Interviewer: The target is a DUF4280 domain-containing protein from Flavobacteriaceae.

Its sequence is: MEDYIVVESATMQCKYGSVESSFLNSEDHGFKIEDKNPILDSNVNICDFIFCCLHKKACEFETLEKKWLNTANSGTAEGKYITTKSVLLCKQGGVISIVNSGQDCIIEKAGTLKIVGLK

The starting minibinder is: GVVFELKQDGNKATFTHRDPKDGRIIFPTTLTFSDPDNPRVEVTNLTIVEKDNVVTINMDIYLYDKDGKLVGDIIYDDMRIELLDD

Computed backbone of the complex, before any changes:
């Protein structure tokens, strides 16, 4: 998967979680990409993953650090974008990764197109 | 080859890459600015290469407010779009 800038409709997963999750909120950073707010590295406000297969109990997600790691080199004055290669670490041992950046696929609008990379 | 179009209408900037042979939109990007006095958009390092059924795009998009201050950027580095027939 090539790097895509993550926007507010993105989905994510924990290595040990039972379901995919999403952002609880997004912030206006001055512009939208495809009518969606981009997500900066400081936004760790996500839904939990319901059940933790590592600890065999309800998800007790809590960020290890208050930021995503492995961010883009670009961003706004308020921070760096996160991308589909960014990760968020859970204190309980989980690793959260991006499943879908939230950006729309252009194949439907442009016929049979397949995007193979964004950096 | 593929044609790049930048269209700005008020607080919206649309970047469209179109195949001139059939008018297909290969890759649109729309930025919507929150301030109605919309910032200035600058595109640099624009290259578009089509070889076989793959379009490779490079462009750097810089966003400036009305005072000329850089408020953000978006960088496409060798973005590949595979054109599929039908």
């Amino acid at each position: 998967m090539e790097d895509y800038i993550v926007v507010e409709s993105a989905t994510m997963q924990c290595k040990y979680g039972s379901v995919e999750s999403s952002f609880l909120n997004s912030e206006d950073h001055g512009f939208k990409i495809e009518d969606k707010n981009p997500i900066l590295d400081s936004n760790v406000n996500i839904c939990d993953f319901i059940f933790c297969c590592l600890h065999k109990k309800a998800c007790e997600f809590e960020t290890l650090e208050k930021k995503w790691l492995n961010t883009a080199n670009s961003g706004t004055a308020e921070g760096k974008y996160i991308t589909t290669k960014s990760v968020l670490l859970c204190k309980q041992g989980g690793v959260i990764s991006i499943v879908n950046s939230g950006q729309d696929c252009i194949i439907e609008k442009a016929g049979t197109l397949k995007i193979v990379g964004l950096k | 080859g593929v044609v790049f179009e930048l269209k700005q209408d008020g607080n919206k900037a649309t970047f469209t890459h179109r195949d001139p042979k059939d008018g297909r939109i290969i890759f649109p990007t729309t930025l919507t600015f929150s301030d109605p006095d919309n910032p200035r958009v600058e595109v640099t390092n624009l290259t578009i290469v089509e070889k076989d059924n793959v379009v490779t795009i490079n462009m750097d998009i810089y966003l400036y407010d009305k005072d000329g201050k850089l408020v953000g950027d978006i960088i496409y580095d060798d973005m590949r779009i595979e054109l599929l027939d039908d």

Designer: All structures here, and all verdicts on binding, are computed rather than measured.

Interviewer: Does the binder mutation Ser34Leu strengthen or weaken the complex?

Designer: It is predicted to weaken it greatly against the reference, our best design so far, which is the starting one. Ser34 sits in a loop, hydrogen bonds to the target's Asp28, and lies against target Gly30, pairing with its backbone. The mutant has no reliable bound structure. Leucine's side chain cannot hydrogen bond and is probably too bulky for so close an approach.

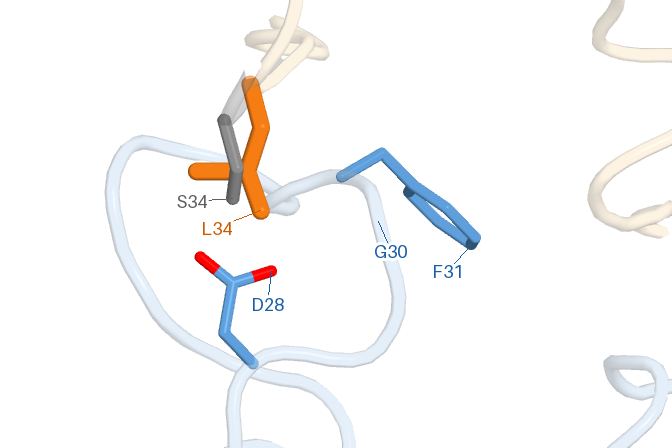
Ser34Leu, with the old side chain in gray, the new one in orange, and target Asp28, Gly30 and Phe31 in blue. Here and below, any dashes link polar atoms that lie close in one sampled model; a bond that most other predictions lack is treated as absent in the text.

Interviewer: If we swap in Ile26Val, does the binder hold on any differently?

Designer: Not really; the predicted hold is about the same. Ile26, on the binder's third strand, rests against the target's Leu113, and valine does too. The extra carbon seems dispensable, but with nothing gained, the reference keeps isoleucine.

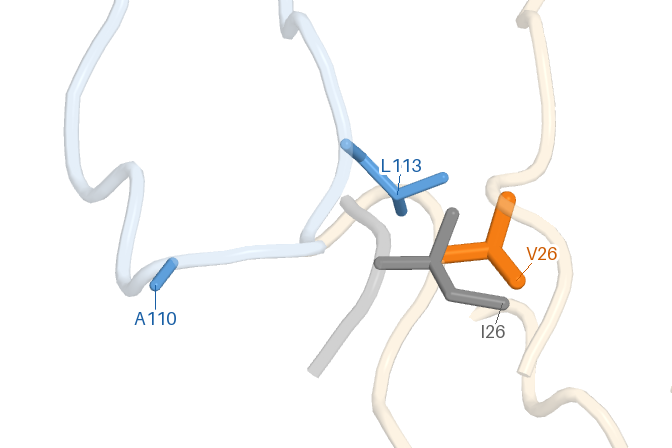
Ile26Val, shown with target Ala110 and Leu113.

Interviewer: How does Thr32Trp fare against the reference?

Designer: Far worse, in the prediction. Thr32, also on the third strand, pairs backbone to backbone with Lys32 on a target strand, and the mutant cannot be placed on the target with confidence. Tryptophan has the same backbone atoms, so I suspect that its large ring, or the loss of strand-friendly threonine, upsets the pairing.

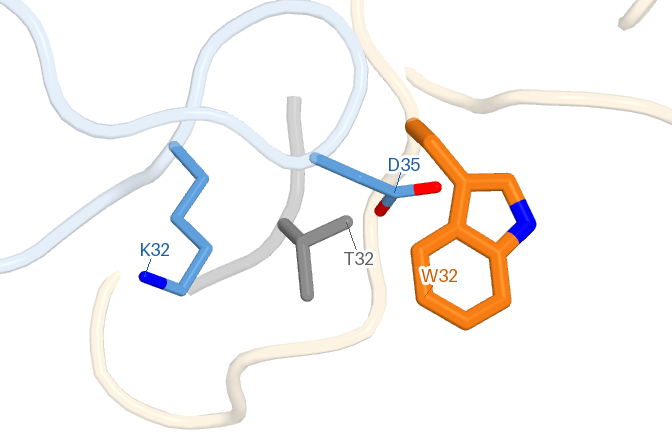
Thr32Trp laid onto the reference's pose, with target Lys32 and Asp35.

Interviewer: How does binding shift, if at all, with Val71Thr?

Designer: Predicted binding shifts downward. Val71, on the seventh strand, only grazes the target's loop at Gly75, Thr76 and Ala77, yet threonine leaves the binder's position uncertain. The two side chains have nearly the same shape, with a hydroxyl replacing a methyl, which suggests that this site prefers something nonpolar.

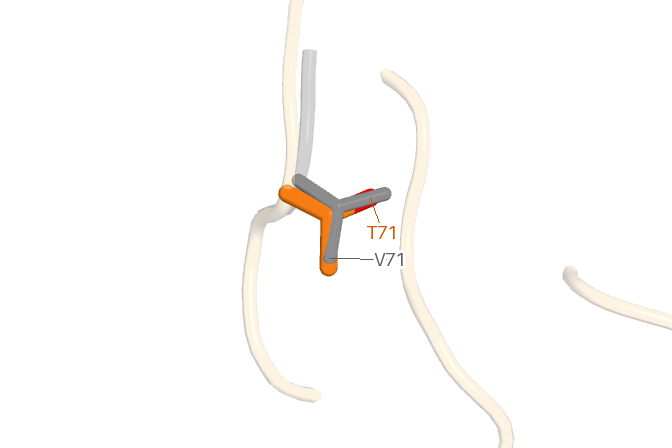
Val71Thr, with no target residue near enough to be drawn.

Interviewer: Should I expect Ser34Glu to leave binding intact, or change it?

Designer: Expect a change, much for the worse. No dependable complex emerges to compare with serine's bonds to the target's Asp28 and Gly30. Glutamate is longer and would bring a negative charge toward that aspartate. Repulsion may contribute, though uncharged leucine also fares badly, so size may be the shared problem.

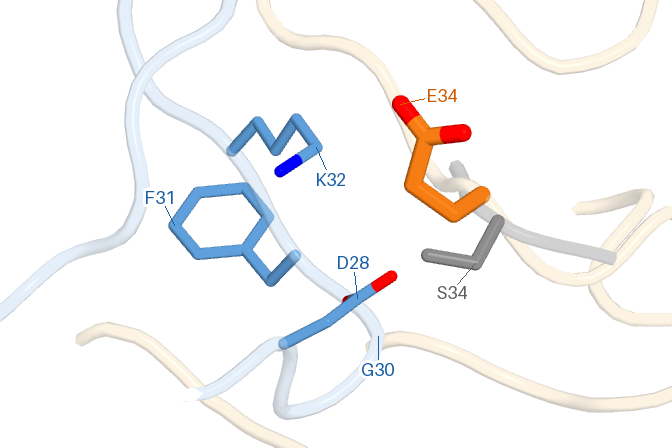
Ser34Glu, shown with target Asp28, Gly30, Phe31 and Lys32.

Interviewer: True or false: Met79Thr+Leu84Ser and the reference bind about equally.

Designer: True, as modelled. Met79, on the eighth strand, lies against the target's Gly117 and Leu118, while threonine meets target Lys119 instead. Leu84, in the following loop, touches target Thr112 and Lys114 and shares a backbone bond with the former, whereas serine makes no lasting contact.

The binder also shifts, losing the contact of its Ile75 with target Ser74 and the backbone bond of its Glu82 with target Lys114. This arrangement along the target's tail therefore looks negotiable. Neither mutation is kept.

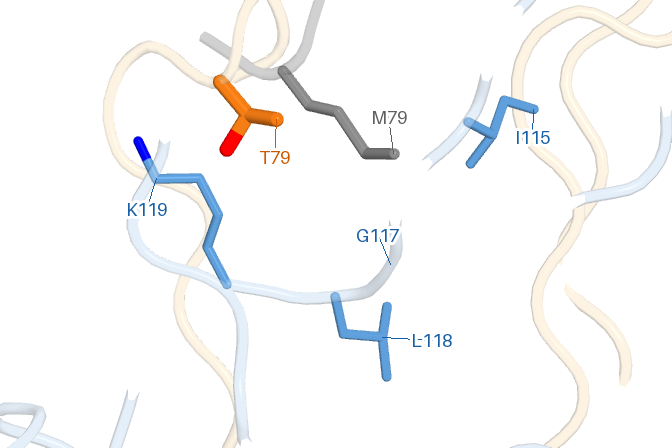
Met79Thr, shown with target Ile115, Gly117, Leu118 and Lys119.

Interviewer: Does Ser34Asn make the complex stronger or weaker?

Designer: Much weaker, by prediction. Asparagine is neutral and could in principle donate a hydrogen bond to the target's Asp28 as serine does, but the mutant finds no convincing placement. Polarity alone is apparently not enough, and serine's small size beside target Gly30 may matter too.

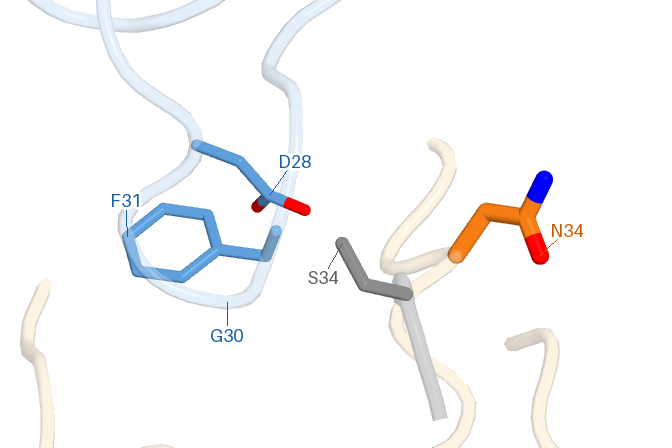
Ser34Asn laid onto the reference's pose, with target Asp28, Gly30 and Phe31.

Interviewer: With Met79His swapped in, is the hold any different?

Designer: No, the computed hold is much as before, so methionine stays. Histidine leaves the target's Gly117 and Leu118 for its Tyr4, and the binder moves. Binder Ile26 and Ile81 come away from target Leu113, and binder Pro28 from target Ile106. The new contact may compensate, or the lost ones may be worth little.

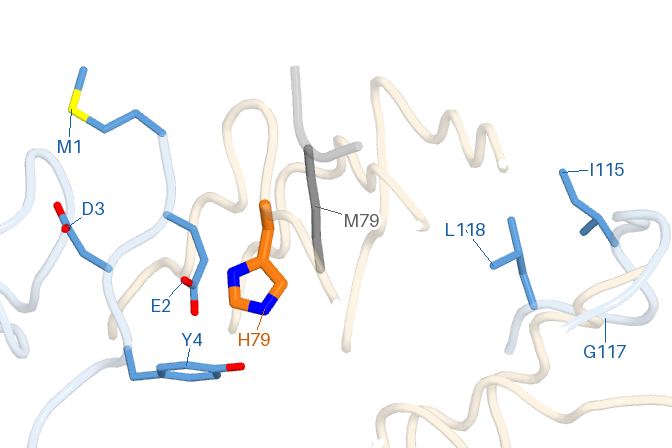
Met79His, shown with target residues including Tyr4, Gly117 and Leu118.

Interviewer: How does Gly72His compare with the reference?

Designer: It is predicted to fare far worse. Gly72, on the seventh strand, just brushes the target's Gly75 and Thr76, and with histidine there is no trustworthy bound arrangement. A glycine can matter for the room it leaves, and a ring here plausibly keeps the strand from approaching the target's loop.

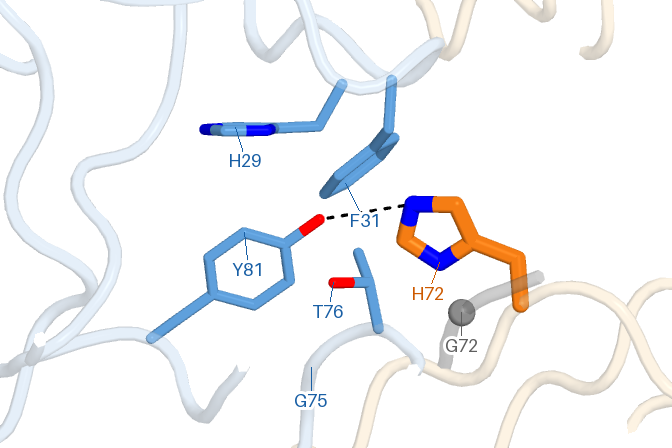
Gly72His, shown with target His29, Phe31, Gly75, Thr76 and Tyr81.

Interviewer: Can you tell me whether binding shifts with Asp86Gln?

Designer: It doesn't shift appreciably in the prediction. Asp86, the binder's last residue, skims the target's Thr112, and glutamine skims target Ala110 and Gly111 instead. Binder Ile75 and Ile81 lose their packing on target Ser74 and Leu113, respectively, at no evident cost. The side chain's charge seems unnecessary, and the reference is unchanged.

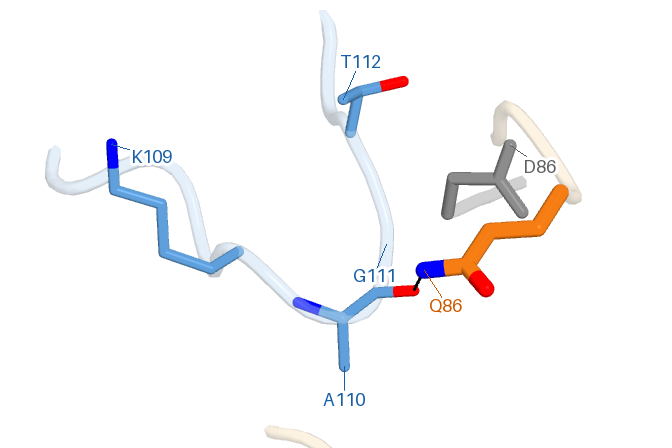
Asp86Gln, shown with target Lys109, Ala110, Gly111 and Thr112.

Interviewer: Should I expect binding to stay intact with Ile74Val?

Designer: Expect it to change for the worse. Ile74, on the seventh strand, nestles against the target's Ile5 and Tyr81, and with valine the complex is no longer well defined. Isoleucine's extra carbon probably fills space in that hydrophobic patch. The same trimming is harmless at binder position 26, so how conservative a mutation is depends on its surroundings.

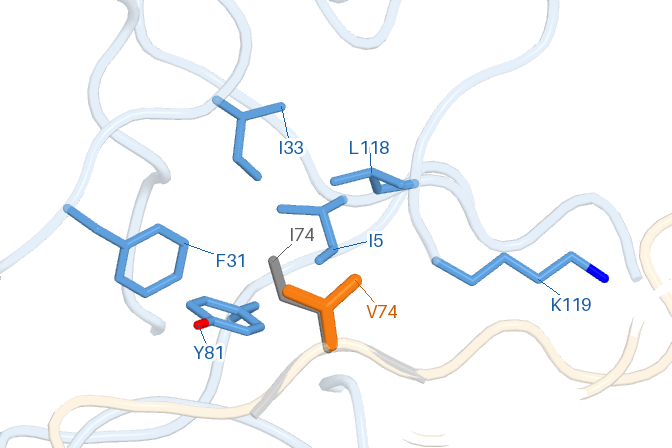
Ile74Val, shown with target residues including Ile5, Phe31, Ile33 and Tyr81.

Interviewer: Claim: the Val71Leu mutant and the reference bind about equally. True or false?

Designer: False; the mutant is predicted to bind better and becomes the reference. Leucine keeps valine's light contacts with the target's Gly75, Thr76 and Ala77 and also reaches its His29, Gly30 and Phe31, although binder Ile81 parts from target Leu113. The new contacts are faint, but a longer nonpolar side chain may help by bridging these two stretches of the target.

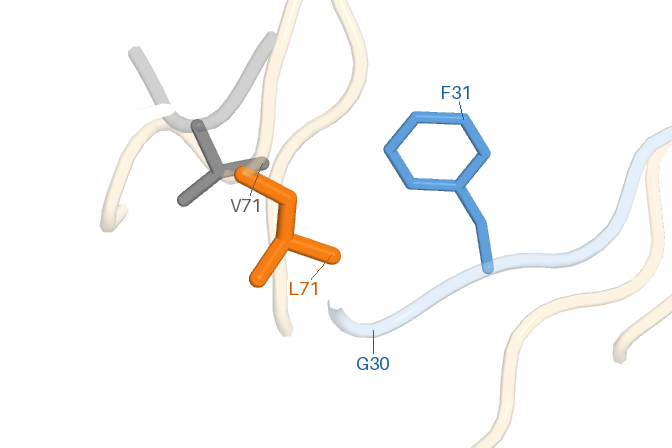
Val71Leu, shown with target Gly30 and Phe31.

Interviewer: On this new reference, does Ser34Asn strengthen or weaken the complex?

Designer: It weakens the modelled complex, so serine stays. This time the mutant has a defined position, and asparagine reproduces serine's hydrogen bond to target Asp28, along with the backbone bond and packing at target Gly30. Those contacts don't explain the loss. The penalty is milder than before, perhaps because the binder's Leu71 helps it tolerate an imperfect fit.

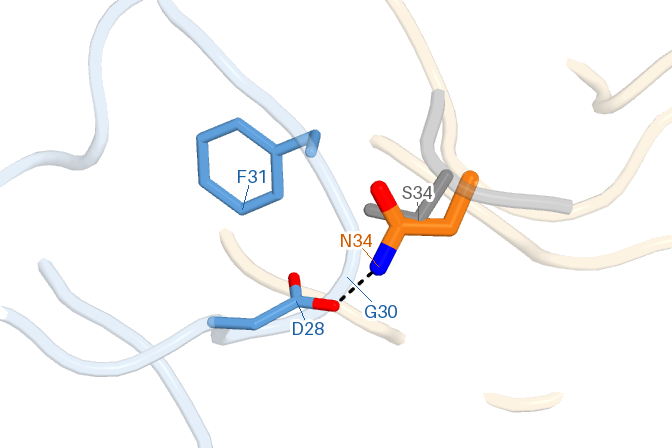
Ser34Asn, shown with target Asp28, Gly30 and Phe31.

Interviewer: If we put in Asp77Arg, does the binder hold the target differently?

Designer: Yes, it is predicted to lose some hold. Asp77 sits in a binder loop and makes only glancing contact with the target's Lys119, as does arginine. Turning a negative charge positive near a lysine could be unfavorable. Binder Leu84 also loses a contact it has with target Leu113 in this reference, so the cause may not be purely local.

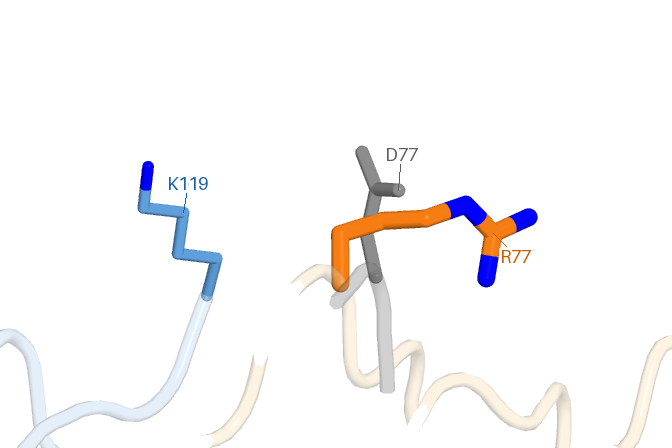
Asp77Arg, shown with target Lys119.

Interviewer: How does Leu71Ile+Arg80Val fare beside the reference?

Designer: About equally in the prediction, and neither mutation is carried forward. Isoleucine lightly touches the same target residues as leucine, apart from His29. Position 80, on the eighth strand, has no consistent contact as either arginine or valine. Binder Ile26 and Leu84 both slip off target Leu113. Isoleucine looks acceptable at 71, although the two mutations could be offsetting each other.

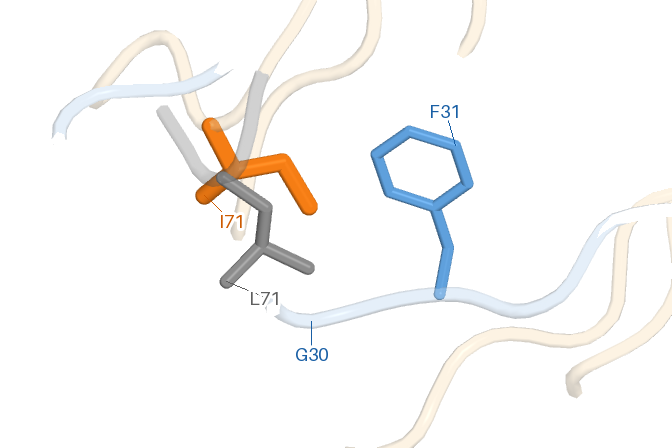
Leu71Ile, shown with target Gly30 and Phe31.

Interviewer: Which way does binding shift, if at all, with Leu31Ile+Asp86Asn?

Designer: Predicted binding shifts upward, and both mutations join the reference. On the third strand, the binder's Leu31 leans on the target's Ile33, while isoleucine engages target Phe31 as well. At the binder's end, Asp86 brushes target Ala110, Gly111 and Thr112, and asparagine has no steady partner. Isoleucine suits strands, and its broader hydrophobic contact is an attractive explanation, but neither mutation appears alone, so the gain belongs to the pair.

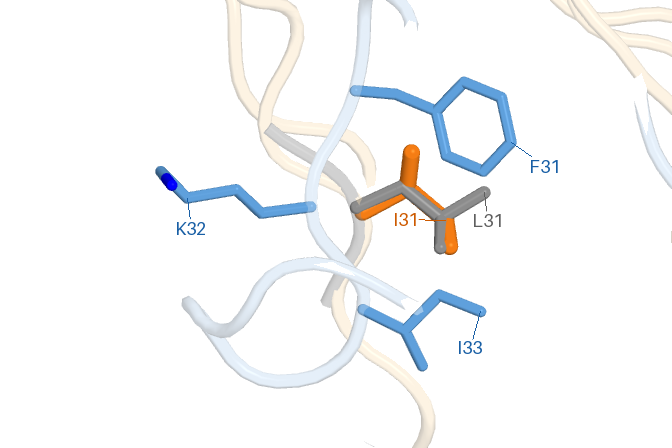
Leu31Ile, shown with target Phe31, Lys32 and Ile33.

Interviewer: Should I expect Ile26Val to change binding in this background, or leave it intact?

Designer: Expect it to leave binding intact. Here Ile26 only just reaches the target's Ile107 and Leu113, and valine keeps a light touch on Ile107 alone. The position again looks peripheral, and isoleucine stays.

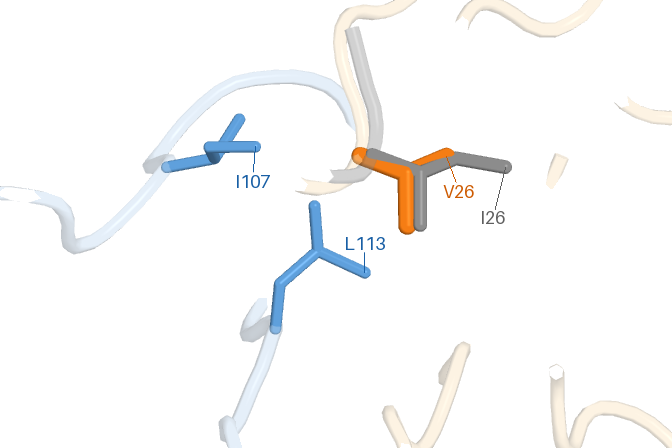
Ile26Val, shown with target Ile107 and Leu113.

Interviewer: True or false: Pro28Arg binds about as well as the reference.

Designer: False; it is predicted to bind better, and it is kept. In the reference, Pro28 on the third strand merely grazes the target's Glu34 and Ile107, whereas arginine settles against target Ile106. The modelled contact is packing rather than a salt bridge, a reminder that arginine has a long nonpolar stem. Replacing proline also restores a backbone NH and may ease the strand's geometry, though these effects can't be separated here.

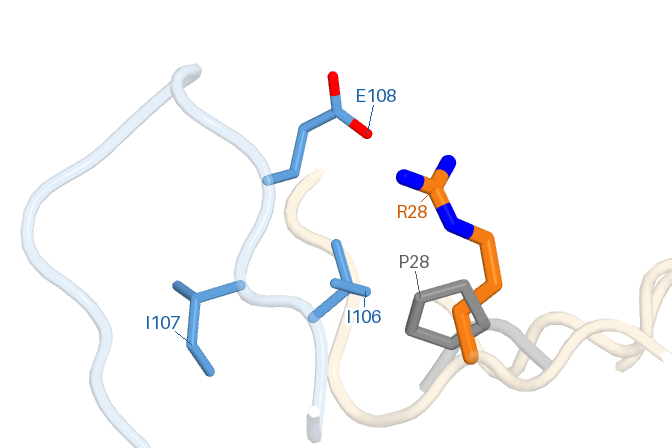
Pro28Arg, shown with target Ile106, Ile107 and Glu108.

Interviewer: Which design comes out best overall?

Designer: The one carrying Pro28Arg+Leu31Ile+Val71Leu+Asp86Asn. It is predicted to bind far better than the start, and its interface is modelled with confidence.

Its sequence is: GVVFELKQDGNKATFTHRDPKDGRIIFRTTITFSDPDNPRVEVTNLTIVEKDNVVTINMDIYLYDKDGKLLGDIIYDDMRIELLDN

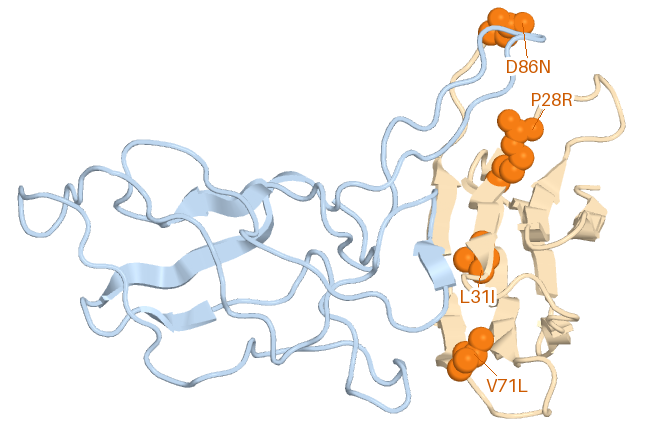
The whole final complex, with the target in pale blue, the binder in pale orange, and the side chains of Pro28Arg, Leu31Ile, Val71Leu and Asp86Asn as orange spheres.

Interviewer: So what does this target want from a binder?

Designer: The predictions favor backbone pairing supported by closely fitted side chains. The binder's Thr30, Thr32 and Ser34 pair with the target's Glu34, Lys32 and Gly30, and binder Asp73 pairs with target Gly75. Small polar residues suit this edge: Ser34 also hydrogen bonds to target Asp28, and Thr32 to target Asp35.

Alongside, they favor hydrophobic cover for the target's Phe31, Ile33, Ile5 and Tyr81. That comes from the binder's Ile31, Leu63, Ile74 and a leucine, or perhaps isoleucine, at 71. At binder position 28, arginine against target Ile106 is preferred to proline.

They disfavor added bulk at binder positions 32, 34 and 72, a polar residue at 71, a shorter one at 74, and arginine at 77. Positions 26, 79, 80, 84 and 86 appear tolerant of the substitutions tried, which suggests that the fit around the target's strand and hydrophobic patch matters more than the exact contacts along its tail.